The target is the antitoxin HipB from Escherichia coli.

Target sequence: MMSFQKIYSPTQLANAMKLVRQQNGWTQSELAKKIGIKQATISNFENNPDNTTLTTFFKILQSLELSMTLCDAKNASPESTEQQNLEW

Starting antibody Fv (VH and VL): VH: QVQLQQSGPRLVRPSQTLSLTCAISGDSISSTNAAWSWIRQSPSRGLEWLGRTFYINRWHNDYAVSVKSRITVNPDTSRNQFTLQLNSVTPEDTALYYCAREYSPKPGSFPYYLDYWGQGTLVTVSS VL: QSALTQPASVSGSPGQSITISCTGTSSDKVLFLLLNWYQQHPDKAPKVLLYEVSKRLSGVSSRFSGSKSGNTASLTISGLQAEDQADYHCSSYAFDNTIVFGGGTKLTVL

A model of the two together, with the target as the first chain:
Amino acid sequence: MMSFQKIYSPTQLANAMKLVRQQNGWTQSELAKKIGIKQATISNFENNPDNTTLTTFFKILQSLELSMTLCDAKNASPESTEQQNLEW
Amino acid sequence: QVQLQQSGPRLVRPSQTLSLTCAISGDSISSTNAAWSWIRQSPSRGLEWLGRTFYINRWHNDYAVSVKSRITVNPDTSRNQFTLQLNSVTPEDTALYYCAREYSPKPGSFPYYLDYWGQGTLVTVSS
Amino acid sequence: QSALTQPASVSGSPGQSITISCTGTSSDKVLFLLLNWYQQHPDKAPKVLLYEVSKRLSGVSSRFSGSKSGNTASLTISGLQAEDQADYHCSSYAFDNTIVFGGGTKLTVL
């Protein structure tokens, strides 16, 4: 069963994505090279995400091999995600 | 100095609702640098995090899967306190209950650790 | 079953170094970079010693250090003292934002 991390703010989003990068042992420079942006852009996202554009956010998200799903909070559950995803 | 003071009954009958209150001094329950949690401890289960309440633009809750169907954690901003309600208790809910602050140095980030704890309340669930 | 496993007990003599382990049972359930260590003396609430694996809280003795390798985090107490006799708990965040504690380790100072 797959767990969904709930995100309540840009800061939490940046923190969660930084942890994914770190758990995979990837450096900011490696990700920046992969998606054609400056390392400083990733650093700024991770530390001060409030001014990061949605375009930059999605580039970083994709470089981490992540995708975005929007769920109704009342329907989101770690134990039932497989069936809820099929019912979208 | 942050202090958490617990109150509530120490004996609860099976099938009833366990209710505890945690009063906060030295900090605001609405702080964006904190989340407010309940934890319990028993010889058989050790420390078990139950749930939290926290404020980011509105009030939110996270609950442990094991109690999610029975638990409610509510803030009371006017009294600067938060409560635990655990419905339909059984003797397995007998434990030492703590409230605690989860500290977050960046507003809105995930908390780092539990830095201030209440004094603990031993709740016995028994006929 | 807890996603974090600790030995039930560890012992050591004054002046020795001891290590308490905390092992994850699934990499998709806990965020080891956010692993914390708590000390708990009898009849008292836990007190945080280390956060993010190895960062010490202000006022925590440098005798306490933390590390990780793979899915195992370790708390090391050097120069063991009688006052170090306590229960030690690791904890971390699960991927669903919940907090998970290890089962705890009782340290006996001989």

All structures and outcomes described here are computed predictions, and none has been measured in an experiment.

## Design 1: H:F54L and L:N97Q

The first design combines H:F54L in CDR-H2 with L:N97Q in CDR-L3, and predicted affinity stays about the same. (H: and L: mark the binder's heavy and light chains, target residues have no prefix, and each chain is numbered sequentially.) One replacement trades an aromatic ring for a branched side chain, and the other lengthens an amide. Neither this design nor the starting Fv docks in a reliable position, so there are no contacts to interpret. The starting Fv remains the parent sequence, the best so far and the basis for the next design.

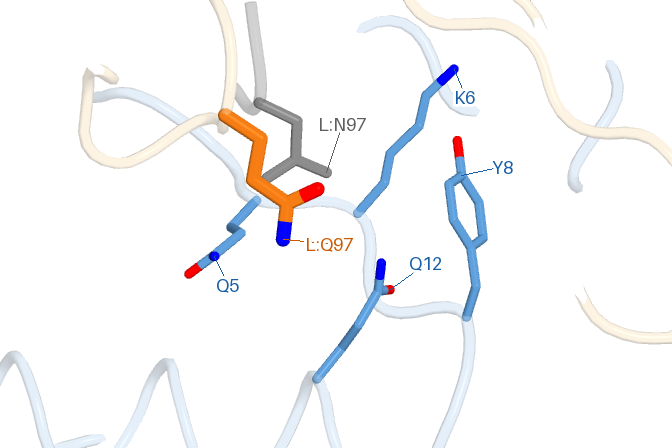
L:N97Q with target Q5, K6, Y8 and Q12, showing the old side chain in gray, the new one in orange and target residues in blue. Here and below, any dashes link polar atoms that lie close in one sampled model; the discussion ignores those that don't recur across predictions.

## Design 2: L:F95S

L:F95S in CDR-L3 leaves predicted affinity essentially unchanged. The binding mode is still uncertain, but tolerance of a small polar serine suggests that the large phenyl ring contributes little at this stage.

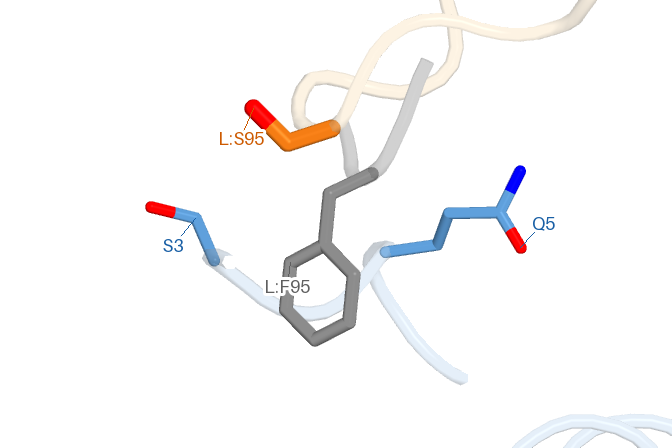
L:F95S with target S3 and Q5.

## Design 3: L:F95Y

With L:F95Y at the same position, predicted affinity again holds steady. Tyrosine keeps the ring and adds a hydroxyl able to form hydrogen bonds, yet no well-defined complex emerges. The parent sequence keeps its phenylalanine.

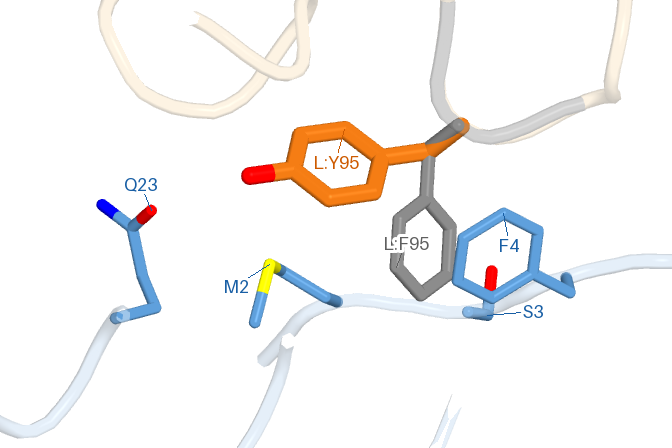
L:F95Y with target M2, S3, F4 and Q23, the old binder superimposed on the new pose.

## Design 4: H:S109H

H:S109H puts an imidazole ring in place of a small hydroxyl group in CDR-H3, and predicted affinity decreases. The larger side chain may suit the loop poorly in this sequence, though without a dependable pose that is only a guess. Serine stays.

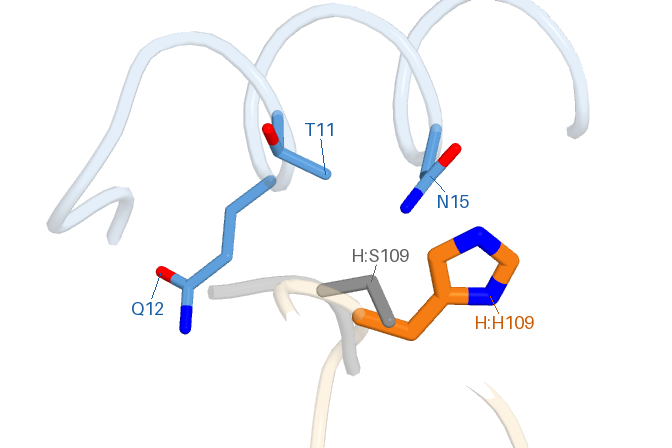
H:S109H with target T11, Q12 and N15.

## Design 5: H:S109F and L:F95E

Pairing H:S109F with L:F95E decreases predicted affinity. CDR-H3 gains a bulky ring, while CDR-L3 exchanges one for a negative charge. The result echoes design 4, but the docking is unresolved and either replacement could be responsible. Both are dropped.

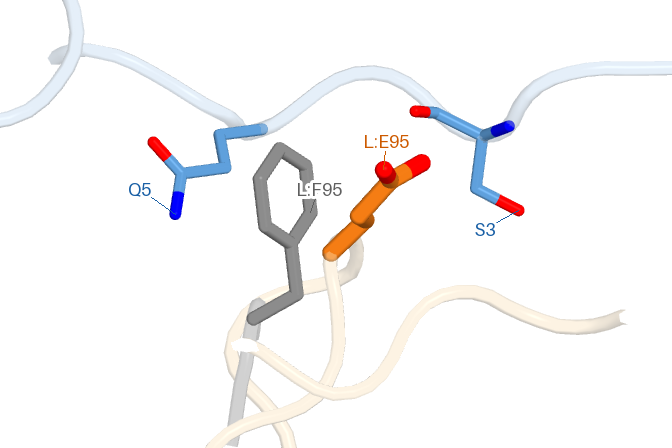
L:F95E with target S3 and Q5.

## Design 6: L:L31N

When CDR-L1 receives L:L31N, predicted affinity decreases. Asparagine is close to leucine in size but far more polar, so this position may benefit from nonpolar surface. No trustworthy contacts are available to check that inference, and the parent sequence stands.

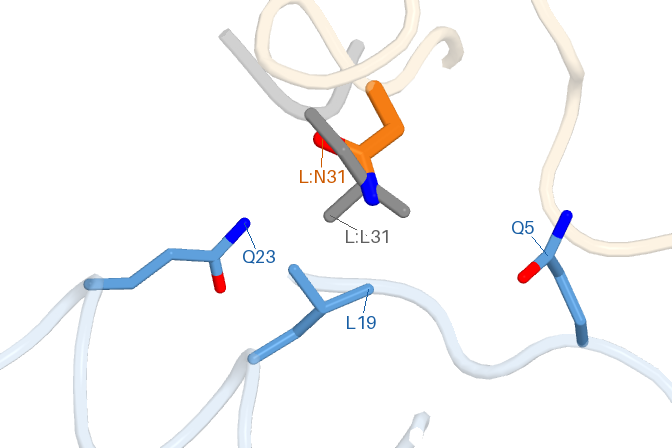
L:L31N with target Q5, L19 and Q23.

## Design 7: H:F54I and L:L31Y

H:F54I and L:L31Y come together, and predicted affinity increases. The Fv now adopts a pose clear enough to read. H:I54 rests against target Y8, while L:Y31 packs against target Q5 and L19 and forms a hydrogen bond with Q5.

Tyrosine plausibly suits this mixed patch, since it offers a broad ring to a hydrophobic leucine and can also pair with a polar glutamine. Both new residues touch the target, however, and neither is tested alone, so the gain belongs to the pair. This design becomes the parent sequence.

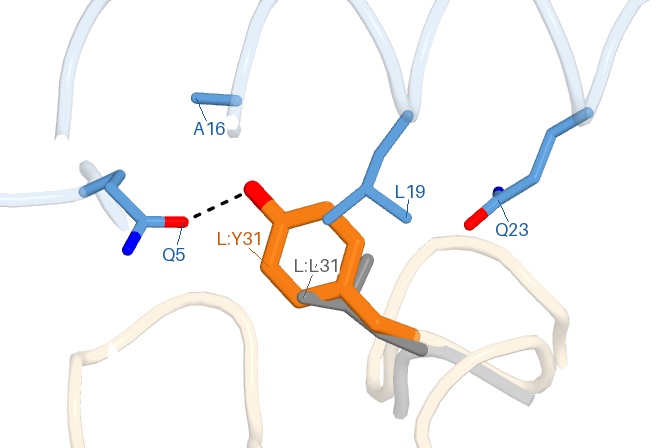
L:L31Y with target Q5, A16, L19 and Q23.

## Design 8: H:W59F

H:W59F shrinks an aromatic side chain in CDR-H2, with little effect on predicted affinity. Neither ring makes lasting contact with HipB. Elsewhere, H:V65 meets target E79, H:K68 forms a salt bridge with the same glutamate, and L:D28 touches target M2. Meanwhile, L:Y31 loses its packing against Q5, as does L:L33 against L19. These gains and losses may offset each other, and the replacement is not kept.

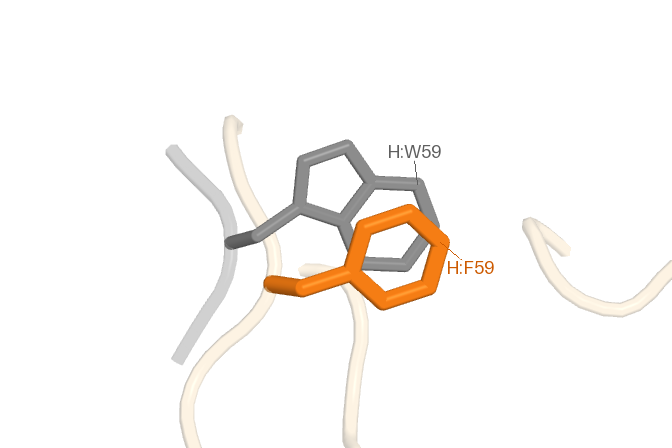
H:W59F, with no target residue near enough to be drawn.

## Design 9: L:I99T

The light-chain replacement L:I99T increases predicted affinity. Neither isoleucine nor threonine consistently touches the target, so the contacts do not explain the gain. Threonine is also beta-branched but is smaller and more polar, and it might act indirectly on the shape of CDR-L3. It joins H:I54 and L:Y31 in the parent sequence.

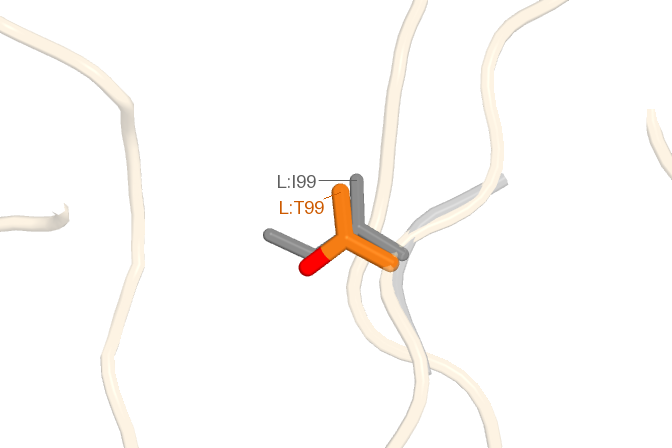
L:I99T, with the old binder superimposed on the new pose and no target residue within drawing range.

## Design 10: H:T32S and L:F95D

After H:T32S in CDR-H1 and L:F95D in CDR-L3, predicted affinity is much as before. Position H:32 has no stable target partner with either residue. L:F95 forms a backbone-to-backbone hydrogen bond with target Q5, and L:D95 preserves it while also contacting S3. Such a bond needs no particular side chain, which may explain the tolerance here.

New contacts also link H:N61 to target K6, L:D28 to M2 and L:D96 to S3, while L:L33 loses its packing against L19. These shifts bring no net benefit, and the parent sequence is retained.

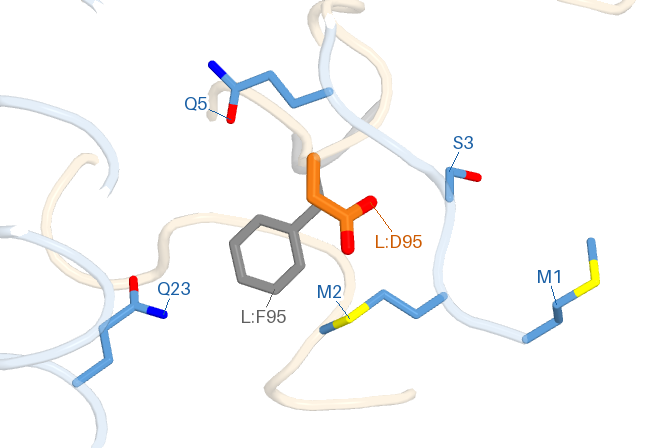
L:F95D with target M1, M2, S3, Q5 and Q23.

## Design 11: H:H60V and H:N61H

The adjacent CDR-H2 replacements H:H60V and H:N61H decrease predicted affinity. Their own contacts change little: valine lies against target Y8 as H:H60 does in the parent, and position H:61 still only grazes it.

The differences lie nearby. H:I54 and H:D62 both stop packing against Y8, and H:K68 comes close to target K6, bringing positive charges together. A looser fit around Y8 and charge repulsion are plausible causes, though neither can be traced to one replacement. The pair is discarded.

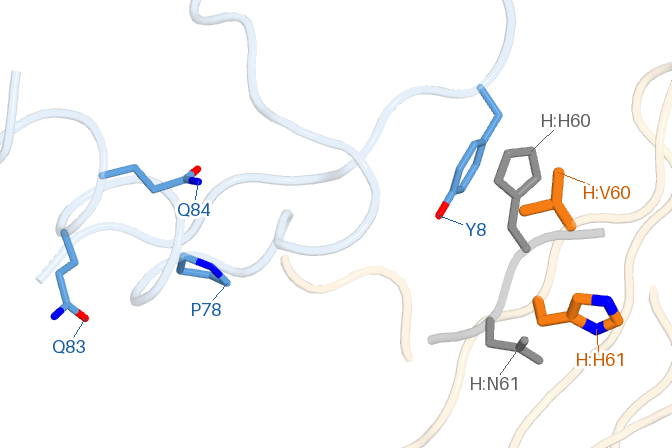
H:H60V and H:N61H with target Y8, P78, Q83 and Q84.

## Design 12: H:K106N and H:S109H

CDR-H3 takes both H:K106N and H:S109H, and predicted affinity is roughly unchanged. The long H:K106 side chain lies against target T11 and hydrogen-bonds to the backbone of N47, whereas the shorter asparagine holds neither contact. At H:109, histidine keeps the serine's hydrogen bond to target N15 and adds packing against T11 and N15.

Around them, H:I56, H:N61 and H:F110 gain contacts with target S9, K6 and I7, respectively, while H:D62, H:G108 and L:L33 lose contacts with Y8, S9 and L19. Histidine may compensate for the missing lysine, and the contrast with design 4 suggests that its effect depends on the surrounding sequence. Neither replacement is carried forward.

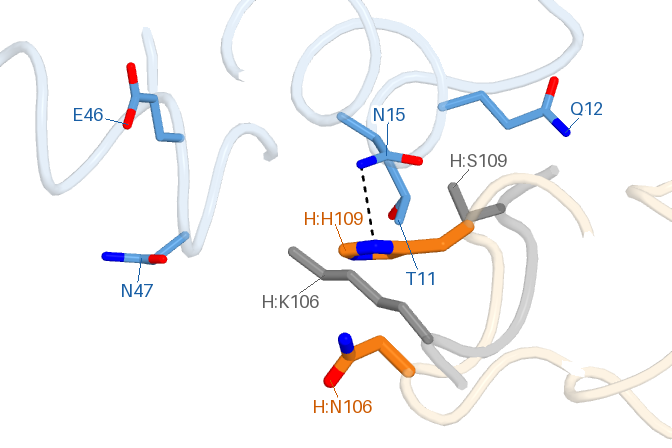
H:S109H and H:K106N with target T11, Q12, N15, E46 and N47.

## Design 13: H:W59Y and H:Y112L

Combining H:W59Y in CDR-H2 with H:Y112L in CDR-H3 makes no clear difference to predicted affinity. Position H:59 still lacks a regular target partner. Leucine has no hydroxyl and loses the hydrogen bond that H:Y112 makes to target N15. That bond appears dispensable, perhaps because water can satisfy the same polar groups. The parent sequence stays as it is.

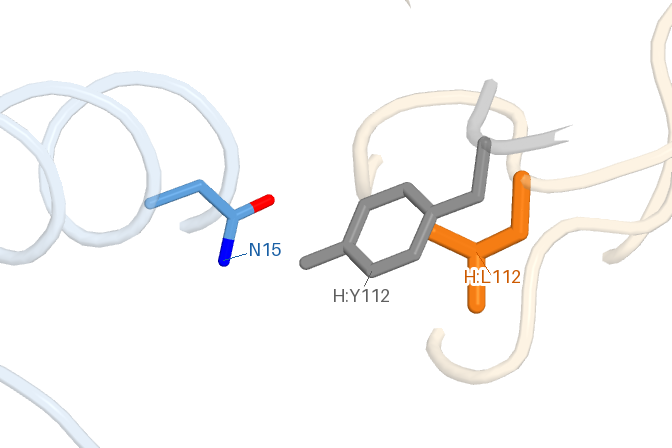
H:Y112L with target N15.

## Design 14: H:W59F

H:W59F returns, now in a parent sequence carrying L:T99, and predicted affinity remains level. Again neither ring engages the target persistently, although H:I56 picks up a contact with target S9. The aromatic residues tried at H:59 seem interchangeable, and tryptophan stays.

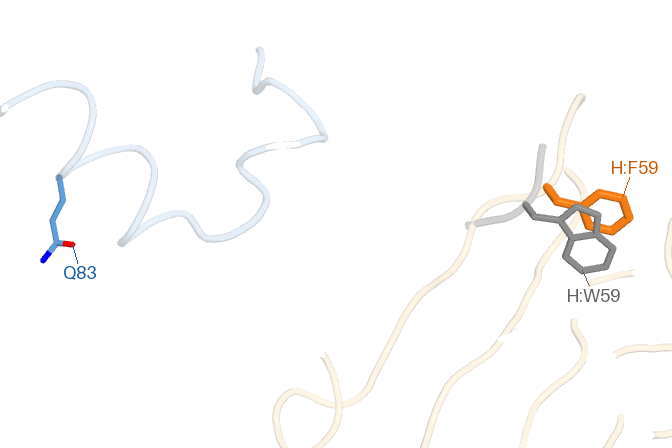
H:W59F with target Q83.

## Design 15: H:R58K and H:P107Q

With H:R58K in CDR-H2 and H:P107Q in CDR-H3, predicted affinity hardly moves. H:R58 only brushes target A73, and lysine loses that marginal contact. Proline and glutamine at H:107 both just skim target T11, so neither position seems to bear much of the interaction.

Elsewhere, H:V65 reaches target E79, L:D28 contacts M1 and hydrogen-bonds to its backbone, and H:D62 no longer packs against Y8. The replacements are not adopted.

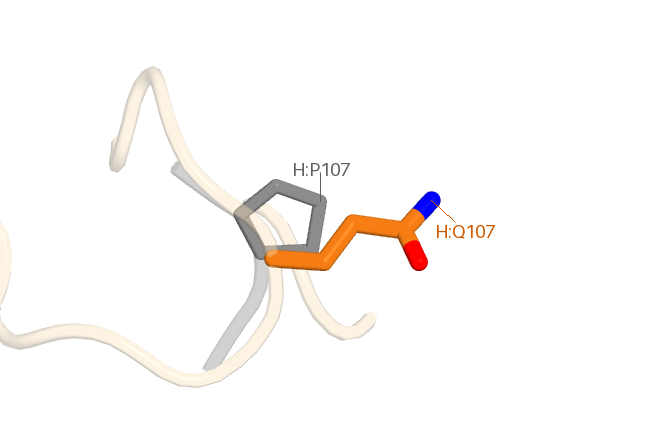
H:P107Q, with no target residue close enough to appear.

## Design 16: H:I54F and H:S109G

H:I54F restores the original phenylalanine while H:S109G removes a side chain from CDR-H3, and predicted affinity increases. Like isoleucine, H:F54 packs against target Y8. Nearby H:D62 loses its packing there but is hydrogen-bonded to that tyrosine. At H:109, the serine's hydrogen bond to target N15 gives way to one from the glycine backbone to Q12.

Glycine allows backbone angles that other residues resist, which may help the loop settle against the target helix. Phenylalanine may also be a better partner for the Y8 ring. The two effects cannot be separated here, and both replacements enter the parent sequence.

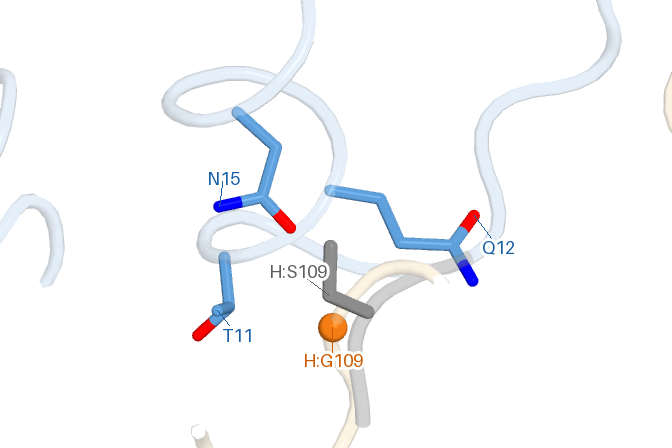
H:S109G with target T11, Q12 and N15.

## Design 17: L:N97Y

Introducing L:N97Y into CDR-L3 decreases predicted affinity. The asparagine sits against target K6 and hydrogen-bonds to its backbone. Tyrosine loses both interactions and makes only glancing contact with Q5 and L19.

The binder also shifts on the target. The hydrogen bonds from H:D62 to Y8 and from H:G109 to Q12 disappear, along with the packing of H:F110 against Q5. In the new position, H:I56 meets target Q12, and H:R58 forms a salt bridge with E87 and lies against W88, apparently without making up the loss. The compact amide probably helps hold the Fv in register in a way the bulky ring cannot. Asparagine is kept.

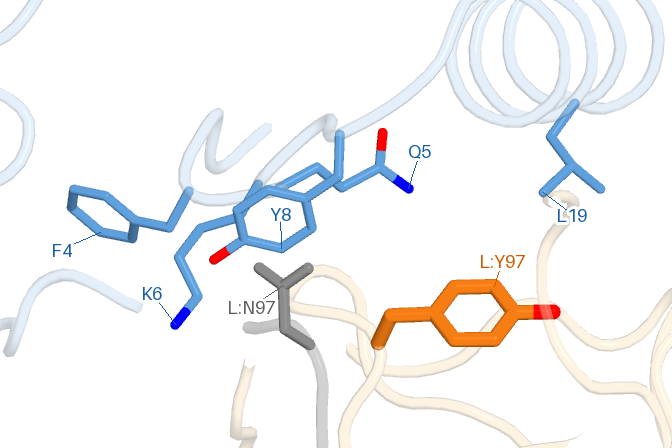
L:N97Y with target F4, Q5, K6, Y8 and L19.

## What HipB wants from a binder

Design 16 is the best overall, with a large increase in predicted affinity over the starting Fv and an interface modelled with moderate confidence. It differs from the start by H:S109G, L:L31Y and L:I99T.

Final sequence: VH: QVQLQQSGPRLVRPSQTLSLTCAISGDSISSTNAAWSWIRQSPSRGLEWLGRTFYINRWHNDYAVSVKSRITVNPDTSRNQFTLQLNSVTPEDTALYYCAREYSPKPGGFPYYLDYWGQGTLVTVSS VL: QSALTQPASVSGSPGQSITISCTGTSSDKVYFLLLNWYQQHPDKAPKVLLYEVSKRLSGVSSRFSGSKSGNTASLTISGLQAEDQADYHCSSYAFDNTTVFGGGTKLTVL

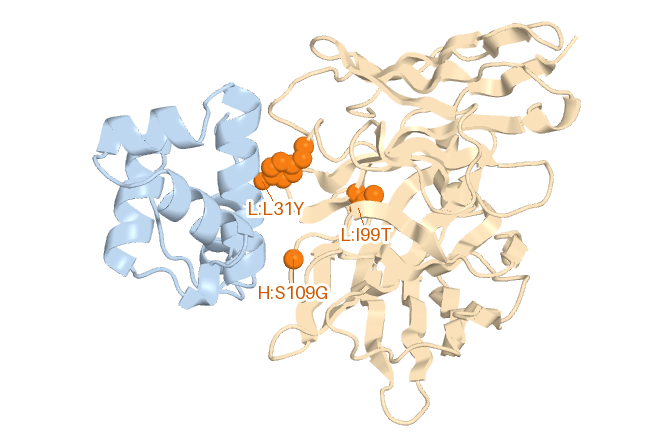
The whole final complex, with the target in pale blue, the binder in pale orange and side chains that differ from the start as orange spheres.

The predictions favor a binder that covers both the target loop from Q5 to S9 and the helix from T11 to Q22, with aromatic and aliphatic side chains supplying much of the packing. H:F110 spans the two, touching Q5, I7, Q12, N15, A16 and L19 and forming a backbone hydrogen bond to N15, although no replacement tests its importance. L:Y31 bridges Q5 and L19, with L:L33 and L:L34 adding nonpolar cover over L19. Target Y8 is enclosed by H:F54, H:I56 and H:H60, with H:D62 as its hydrogen-bond partner.

Around this packing, the predictions favor compact residues and hydrogen bonds involving the backbone: glycines at H:108 and H:109 against target S9 and Q12, and asparagine at L:97 against K6. The long H:K106 reaches T11 and N47, though it can be exchanged without clear cost alongside H:S109H. Threonine is preferred to isoleucine at L:99 for reasons the contacts do not reveal, while H:59 and L:95 accept several side chains without benefit.

The models argue against asparagine at L:31, tyrosine at L:97, and the H:H60V and H:N61H pair that loosens the packing around Y8. No design with a large ring at H:109 improves predicted affinity, so the favored choice there is glycine, together with phenylalanine at H:54.